Side-chain substitutions in a nanobody against an MPN domain protein

The target is an MPN domain-containing protein from Chloroflexota, possibly a single domain of it: MNQPPVSISREILEKIYRLARLGFPNEICGWLRGDSEKKIINEIRPAENVYNSNNHPVTLDRTSETAYVISSKDVLHMNAQMEEINPPLVIYHSHPNGKAYFSETDKVVATDPWNEGPSYPVQQLVVGIDSKIVQESRLYSWDDKEKEFIEVRYYEGGDF

The starting binder is a 121-residue nanobody: QVQLVESGGGMVQPGGSLRLSCAASGFTYDQYDDSWVRRAPGKGPEWVSTIYGSDGTPSYADSVKGRFTISRDNAKNTLYLQMNSLKPEDTALYYCARVDYTPTFQLSVHWGQGTQVTVSS

Here is the predicted structure of the unmutated complex.
């Protein structure tokens, strides 16, 4: 059983697009909070991407320049918010290649080590941005029957 | 199997000191960051301090800089928080937490049970 797509307003989506432009060509990341009963996003929580920073406890292979790593401080904050009234409902990140497909790397990061479900009970928003514009974004949700993330929403990009 | 156990909490008057400990056991990965997070009554979680596994560098929330010191004894697998010049605003349940980095970059978060710190006159 998959969860219905959460509702992300154009206003919130465009704030994420502006963040993606500011971070380009680096990947940005963060999470979106909202009303878990109504499935409506109401707050953006940008996170620090520590890929290629001294604050990361592991030196990542630099040939994977599209990867992102949420800082420990932000991961702890997001995890603790899972029990709050307005919990995290979506994790977002950007792809600097303009494509909002959920890559094999994204699937591995978002799926528990046993491949039985998502690492967090959240949907995944990918923003495709290139040197010119935000091309598109796509929302993915875990499907328990297929044991995989599936696209549940497509969003138009824009001149950002 | 993995376990984080806090100790050292208690009641203290303003201006006092406490030292919190967090004993870790059962962890398999050797790449991790350790943190203290506190939750005051009726409040959400507040990050206090992190010691990074990469180089042992500490980082602190502005509200505790100069008063709190995070440290780690790797031989004992124990995290510490020295809290000096305590204020009533420091009253909270203090949790230690470990963020493991798996080979797949799935961030595993482990929490202790928390230890209560109460600062009152």
């Amino acid at each position: 059983m998959n969860q219905p797509p959460v509702s992300i307003s154009r206003e919130i989506l465009e704030k994420i697009y502006r963040l993606a432009r500011l971070g380009f060509p680096n990947e940005i990341c963060g999470w979106l909070r909202g009303d878990s009963e109504k499935k409506i996003i109401n707050e953006i929580r940008p996170a620090e991407n520590v890929y290629n920073s001294n604050n990361h406890p592991v030196t990542l292979d630099r040939t994977s320049e599209t990867a992102y790593v949420i800082s420990s401080k932000d991961v702890l904050h997001m995890n603790a918010q899972m029990e709050e009234i307005n919990p995290p409902l979506v994790i977002y990140h950007s792809h600097p290649n303009g494509k909002a497909y959920f890559s094999e790397t994204d699937k591995v990061v978002a799926t528990d080590p046993w491949n039985e479900g998502p690492s967090y009970p959240v949907q995944q928003l990918v923003v495709g941005i290139d040197s010119k514009i935000v091309q598109e974004s796509r929302l993915y949700s875990w499907d328990d029957k297929e044991k995989e993330f599936i696209e549940v929403r497509y969003y138009e990009g824009g001149d950002f | 199997q993995v376990q984080l156990v806090e100790s050292g909490g208690g009641m203290v008057q303003p201006g006092g000191s406490l030292r919190l400990s967090c004993a870790a056991s059962g962890f398999t990965y050797d790449q991790y960051d350790d943190s203290w997070v506190r939750r005051a009554p009726g409040k959400g979680p507040e990050w206090v301090s992190t010691i990074y596994g990469s180089d042992g560098t500490p980082s602190y929330a502005d509200s505790v800089k100069g008063r709190f010191t995070i440290s780690r004894d790797n031989a004992k697998n124990t995290l510490y928080l020295q809290m000096n010049s305590l204020k009533p605003e420091d009253t909270a349940l203090y949790y230690c937490a470990r963020v493991d980095y798996t080979p797949t970059f799935q961030l595993s978060v482990h929490w202790g049970q928390g230890t209560q710190v109460t600062v009152s006159s």

The site includes the target's helical residues Ser72 to Ala80, a loop around Pro57 and a patch around Val109. The nanobody meets it with its three binding loops, chiefly CDR3, and part of its framework. Numbering is sequential along each chain, not by antibody convention. All structures and binding effects here are computed, and none is measured.

1. What does T102Y, an aromatic substitution in CDR3, do? Predicted affinity stays about the same. Neither threonine nor tyrosine touches the target consistently, although binder Ser54 gains a hydrogen bond to the backbone of target Asn55. The starting design is kept.

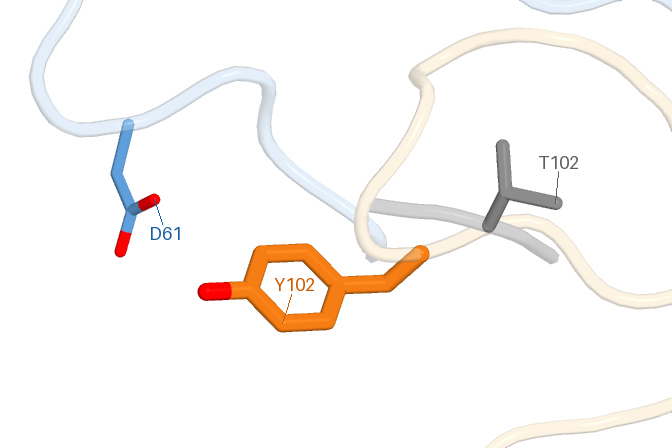
T102Y near target Asp61, with the old side chain gray, the new one orange and the target's residues blue. Throughout, dashed lines are the polar contacts of just the one model drawn; the text counts only contacts that most of the models share.

2. How does V99G+Y101L, which shrinks two CDR3 side chains, fare? The mutant is predicted to bind far worse. Binder Val99 rested against target Ser72 and Leu76, while Tyr101 lay against target His56 and Pro57 and hydrogen-bonded to Ser72. Lost packing is a plausible cause, but the mutant cannot be placed reliably, and neither substitution can be singled out.

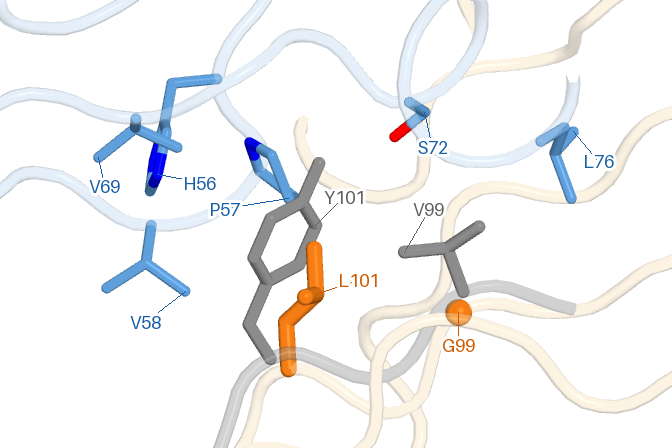
V99G+Y101L laid onto the earlier design's pose, with target His56, Pro57, Val58, Val69, Ser72 and Leu76.

3. What about D33E+Y101L, pairing that leucine with a longer acid in CDR1? Predicted affinity decreases. Binder Asp33 and Tyr101 both hydrogen-bonded to target Ser72. Leucine has no hydroxyl and glutamate may overreach, though without a dependable model of the complex this is conjecture.

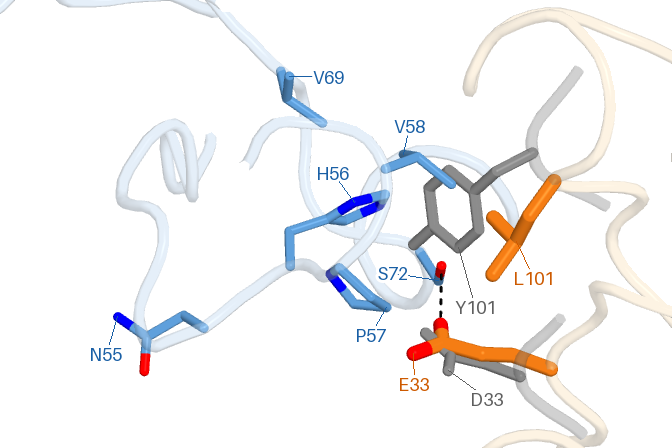
D33E+Y101L with target Asn55, His56, Pro57, Val58, Val69 and Ser72.

4. What follows from Q106N+L107F, a shorter amide beside a larger hydrophobe in CDR3? This is expected to be a stronger binder, and it becomes the best design so far. Binder Gln106 hydrogen-bonded to target Ser119 and the Thr111 backbone, whereas Asn106 bonds to the backbone of target Val109 and Thr111. Phe107 keeps leucine's contact with target Val75 and also reaches Met78 and Tyr120, suitably nonpolar company for a ring. Either substitution, or both, may be responsible.

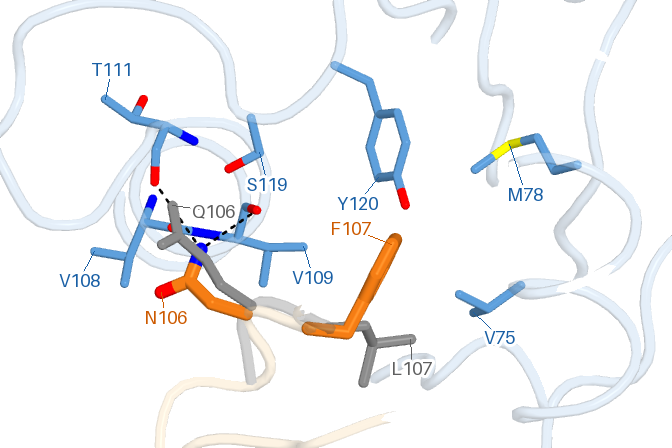
Q106N+L107F with target Val75, Met78, Val108, Val109, Thr111, Ser119 and Tyr120.

5. How does CDR2 respond to an acid, Y52E? The mutant is predicted to bind worse than the best design so far. Binder Tyr52 leaned on target Asn55, but glutamate finds no lasting partner. A flat ring probably covers that amide better than a flexible chain does.

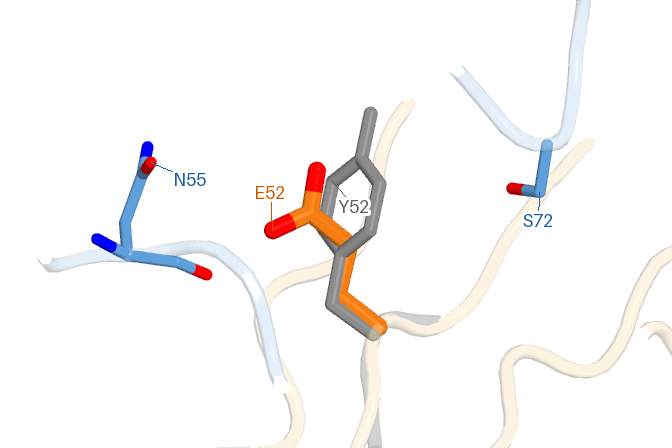
Y52E with target Asn55 and Ser72.

6. And an acid in CDR3, Y101D? Predicted affinity decreases sharply, and no trustworthy pose emerges. In the best design so far, Tyr101 touches target Val69 and Ser72 and hydrogen-bonds to the backbone of Ile70 and Ser72. Aspartate, like leucine earlier, lacks its reach, and the charge may be costly to bury.

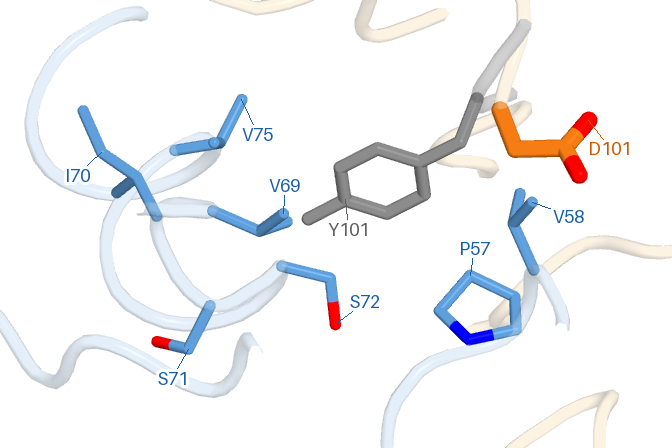
Y101D laid onto the earlier design's pose, with target Pro57, Val58, Val69, Ile70, Ser71, Ser72 and Val75.

7. What happens when P103N removes a proline from CDR3? Predicted affinity increases, making this the best design so far. Binder Pro103 had no persistent contact and Asn103 only grazes target Val58, so local contacts explain little. Elsewhere, binder Arg39 gains a salt bridge to target Glu84 and binder Pro45 meets target His77, while some CDR3 contacts lapse. A freer loop may let the nanobody settle differently.

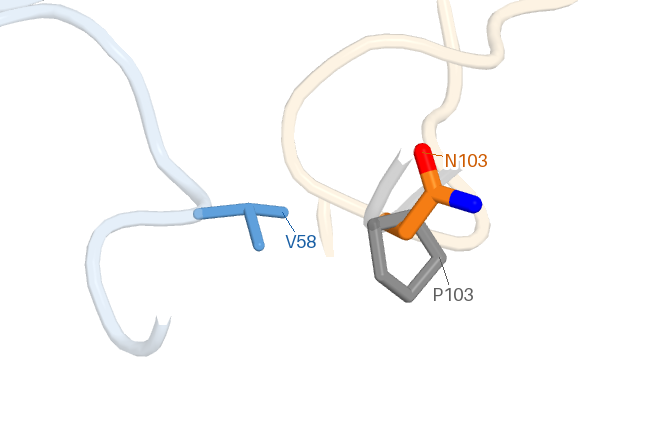
P103N with target Val58.

8. What if D33L makes a CDR1 position nonpolar? This is expected to be a much weaker binder, and its placement is uncertain. Binder Asp33 both touched and hydrogen-bonded to target Ser72. Leucine has a similar branched shape but cannot accept that bond, which suggests that polarity matters here.

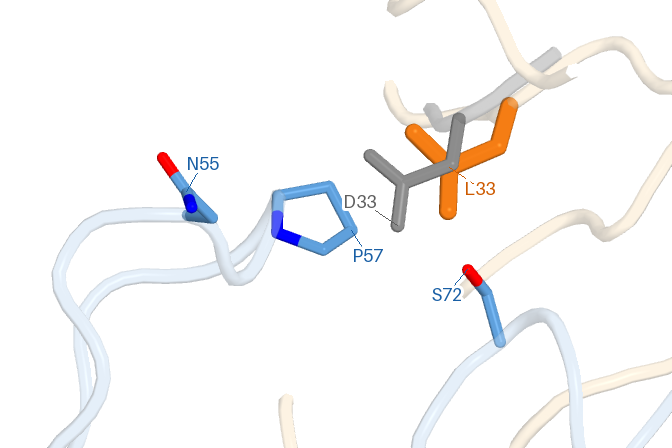
D33L with target Asn55, Pro57 and Ser72.

9. Where does Q31N+F105N, with asparagines in CDR1 and CDR3, leave the design? It is predicted to bind far worse. Binder Gln31 touched target Pro57 and Val58, and Asn31 keeps only Pro57. Binder Phe105 nestled among target Tyr51, Ala67, Val69, Thr105 and Val109, and Asn105 keeps only Val109. The second loss looks larger, but this pair cannot separate the two.

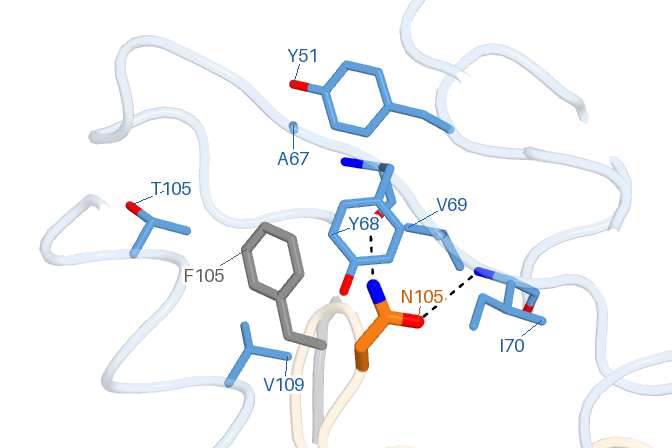
F105N with target Tyr51, Ala67, Tyr68, Val69, Ile70, Thr105 and Val109.

10. What comes of enlarging side chains in CDR2 and CDR3 with S54F+V109L? Predicted affinity decreases greatly. Binder Ser54 hydrogen-bonded to the backbone of target Asn54 and Asn55, and binder Val109 sat against target Asn79. Phenylalanine removes the hydroxyl, and either larger residue might crowd the interface, but the modelled complex is too uncertain to say.

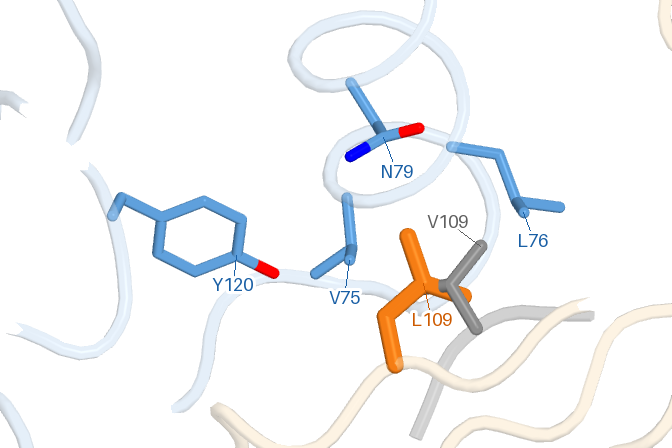
V109L with target Val75, Leu76, Asn79 and Tyr120.

11. How about extra bulk in CDR1 and CDR3, with Q31Y+V99M? A much weaker binder is expected, with no clear position on the target. Binder Gln31 lay along target Pro57 and Val58, and Val99 fitted against target Ser72 and Leu76. Either spot may be too tight for its replacement.

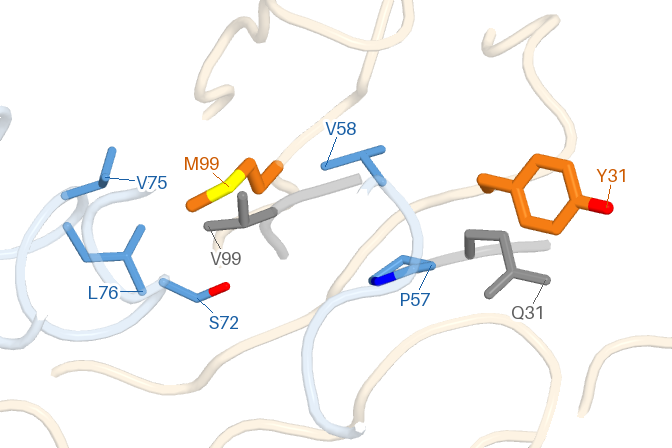
Q31Y+V99M with target Pro57, Val58, Ser72, Val75 and Leu76.

12. What does F107P do in CDR3? The mutant is predicted to bind worse. Binder Phe107 pressed against target Val75 and Tyr120, which proline merely brushes. Its small ring probably leaves this hydrophobic patch underfilled, and it also constrains the backbone.

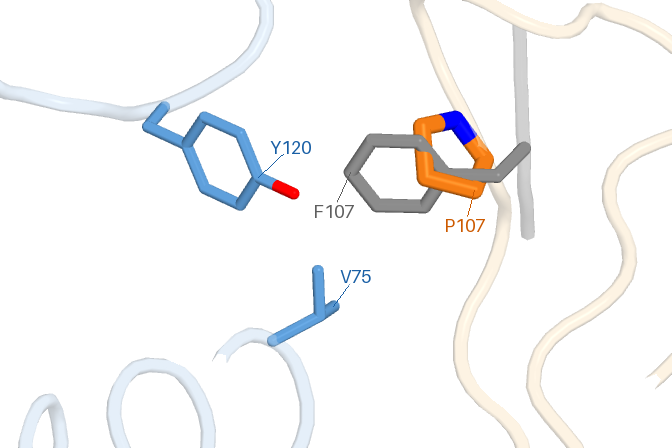
F107P with target Val75 and Tyr120.

13. How do the neighbouring CDR2 substitutions G53W+S54N turn out? Predicted affinity decreases. Binder Trp53 lies against target Pro57, which glycine hardly reached. However, the binder's new Asn54 bonds only to the backbone of target Asn54, giving up serine's contacts with Asn55 and Pro57. The added packing apparently does not compensate, though the two effects cannot be separated.

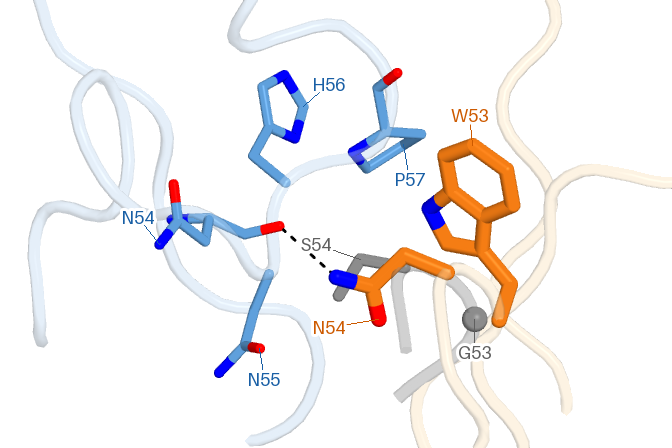
G53W+S54N with target Asn54, Asn55, His56 and Pro57.

14. What does F105N do on its own? This mutant is predicted to bind far worse. Binder Asn105 again retains only target Val109 from phenylalanine's largely nonpolar pocket, and the framework contacts with target His77 and Glu84 disappear. This substitution is therefore enough for a large predicted loss without Q31N, probably because a small amide cannot fill the pocket.

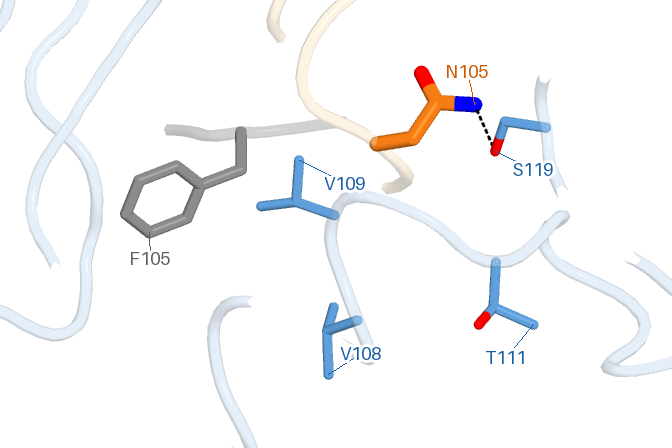
F105N, with the old binder laid onto the new pose, beside target Val108, Val109, Thr111 and Ser119.

15. What if V99S puts a hydroxyl near the base of CDR3? Predicted affinity decreases steeply, and no convincing complex is modelled. Serine lacks the methyl groups that binder Val99 set against target Ser72 and Leu76. Together with the less direct evidence from glycine and methionine, this suggests a need for a compact hydrophobe.

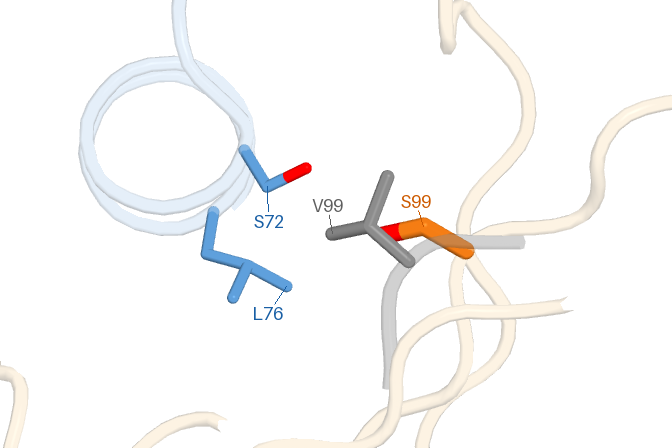
V99S with target Ser72 and Leu76.

16. How does a neutral amide in CDR2, Y52Q, compare? It is expected to be a far weaker binder. The ring that covered target Asn55 is gone, and the mutant's pose is unresolved. Since glutamate also lowers predicted affinity, the missing tyrosine is a likelier cause than charge.

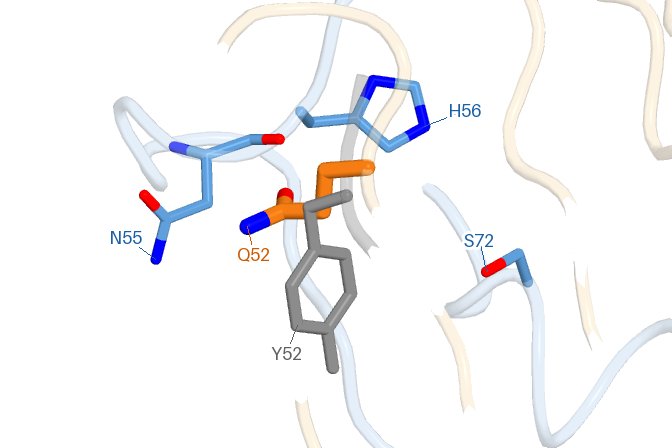
Y52Q with target Asn55, His56 and Ser72.

17. What does T102Y do in the present CDR3? The mutant is predicted to bind better and is kept. Binder Thr102 had no regular partner, but Tyr102 lies against target Pro113 and Trp114, whose rings suit an aromatic neighbour. Binder Phe105 and Asn106 also gain contacts with target Val108. This substitution was neutral in the starting design, so the intervening changes probably reposition the loop.

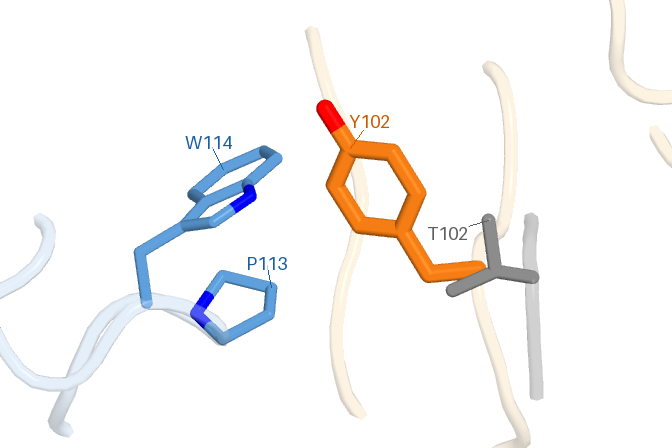
T102Y with target Pro113 and Trp114.

The best design overall carries T102Y+P103N+Q106N+L107F. It is predicted to bind far better than the start, with a confidently modelled interface: QVQLVESGGGMVQPGGSLRLSCAASGFTYDQYDDSWVRRAPGKGPEWVSTIYGSDGTPSYADSVKGRFTISRDNAKNTLYLQMNSLKPEDTALYYCARVDYYNTFNFSVHWGQGTQVTVSS

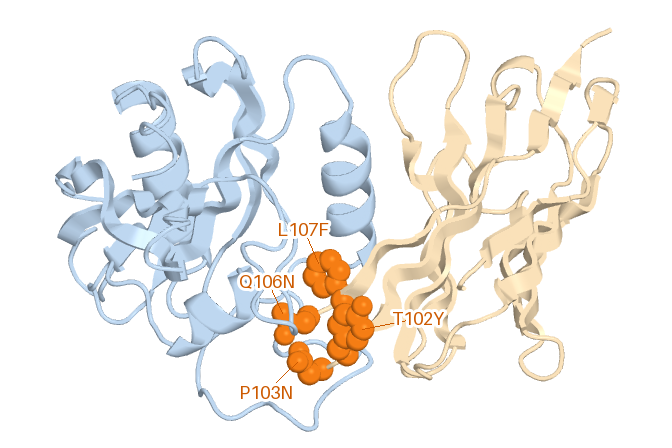
The final complex, with the target pale blue, the binder pale orange and the side chains that differ from the start as orange spheres.

What, then, does this target want? The predictions favor an aromatic CDR3: Phe105 in the pocket around target Tyr51 and Val69, Phe107 against target Val75 and Tyr120, and Tyr101 along the target's Pro57 loop. Tyr102 helps by reaching target Pro113 and Trp114 once the binder carries Asn103, Asn106 and Phe107. Around target Ser72, they favor a compact, nonpolar Val99 and a hydrogen-bonding Asp33. Beside target Asn55, they favor the ring of Tyr52 and, less certainly, the small hydroxyl side chain of Ser54. They argue against replacing these rings with small or polar residues, putting leucine at binder position 33, or moving away from valine at 99.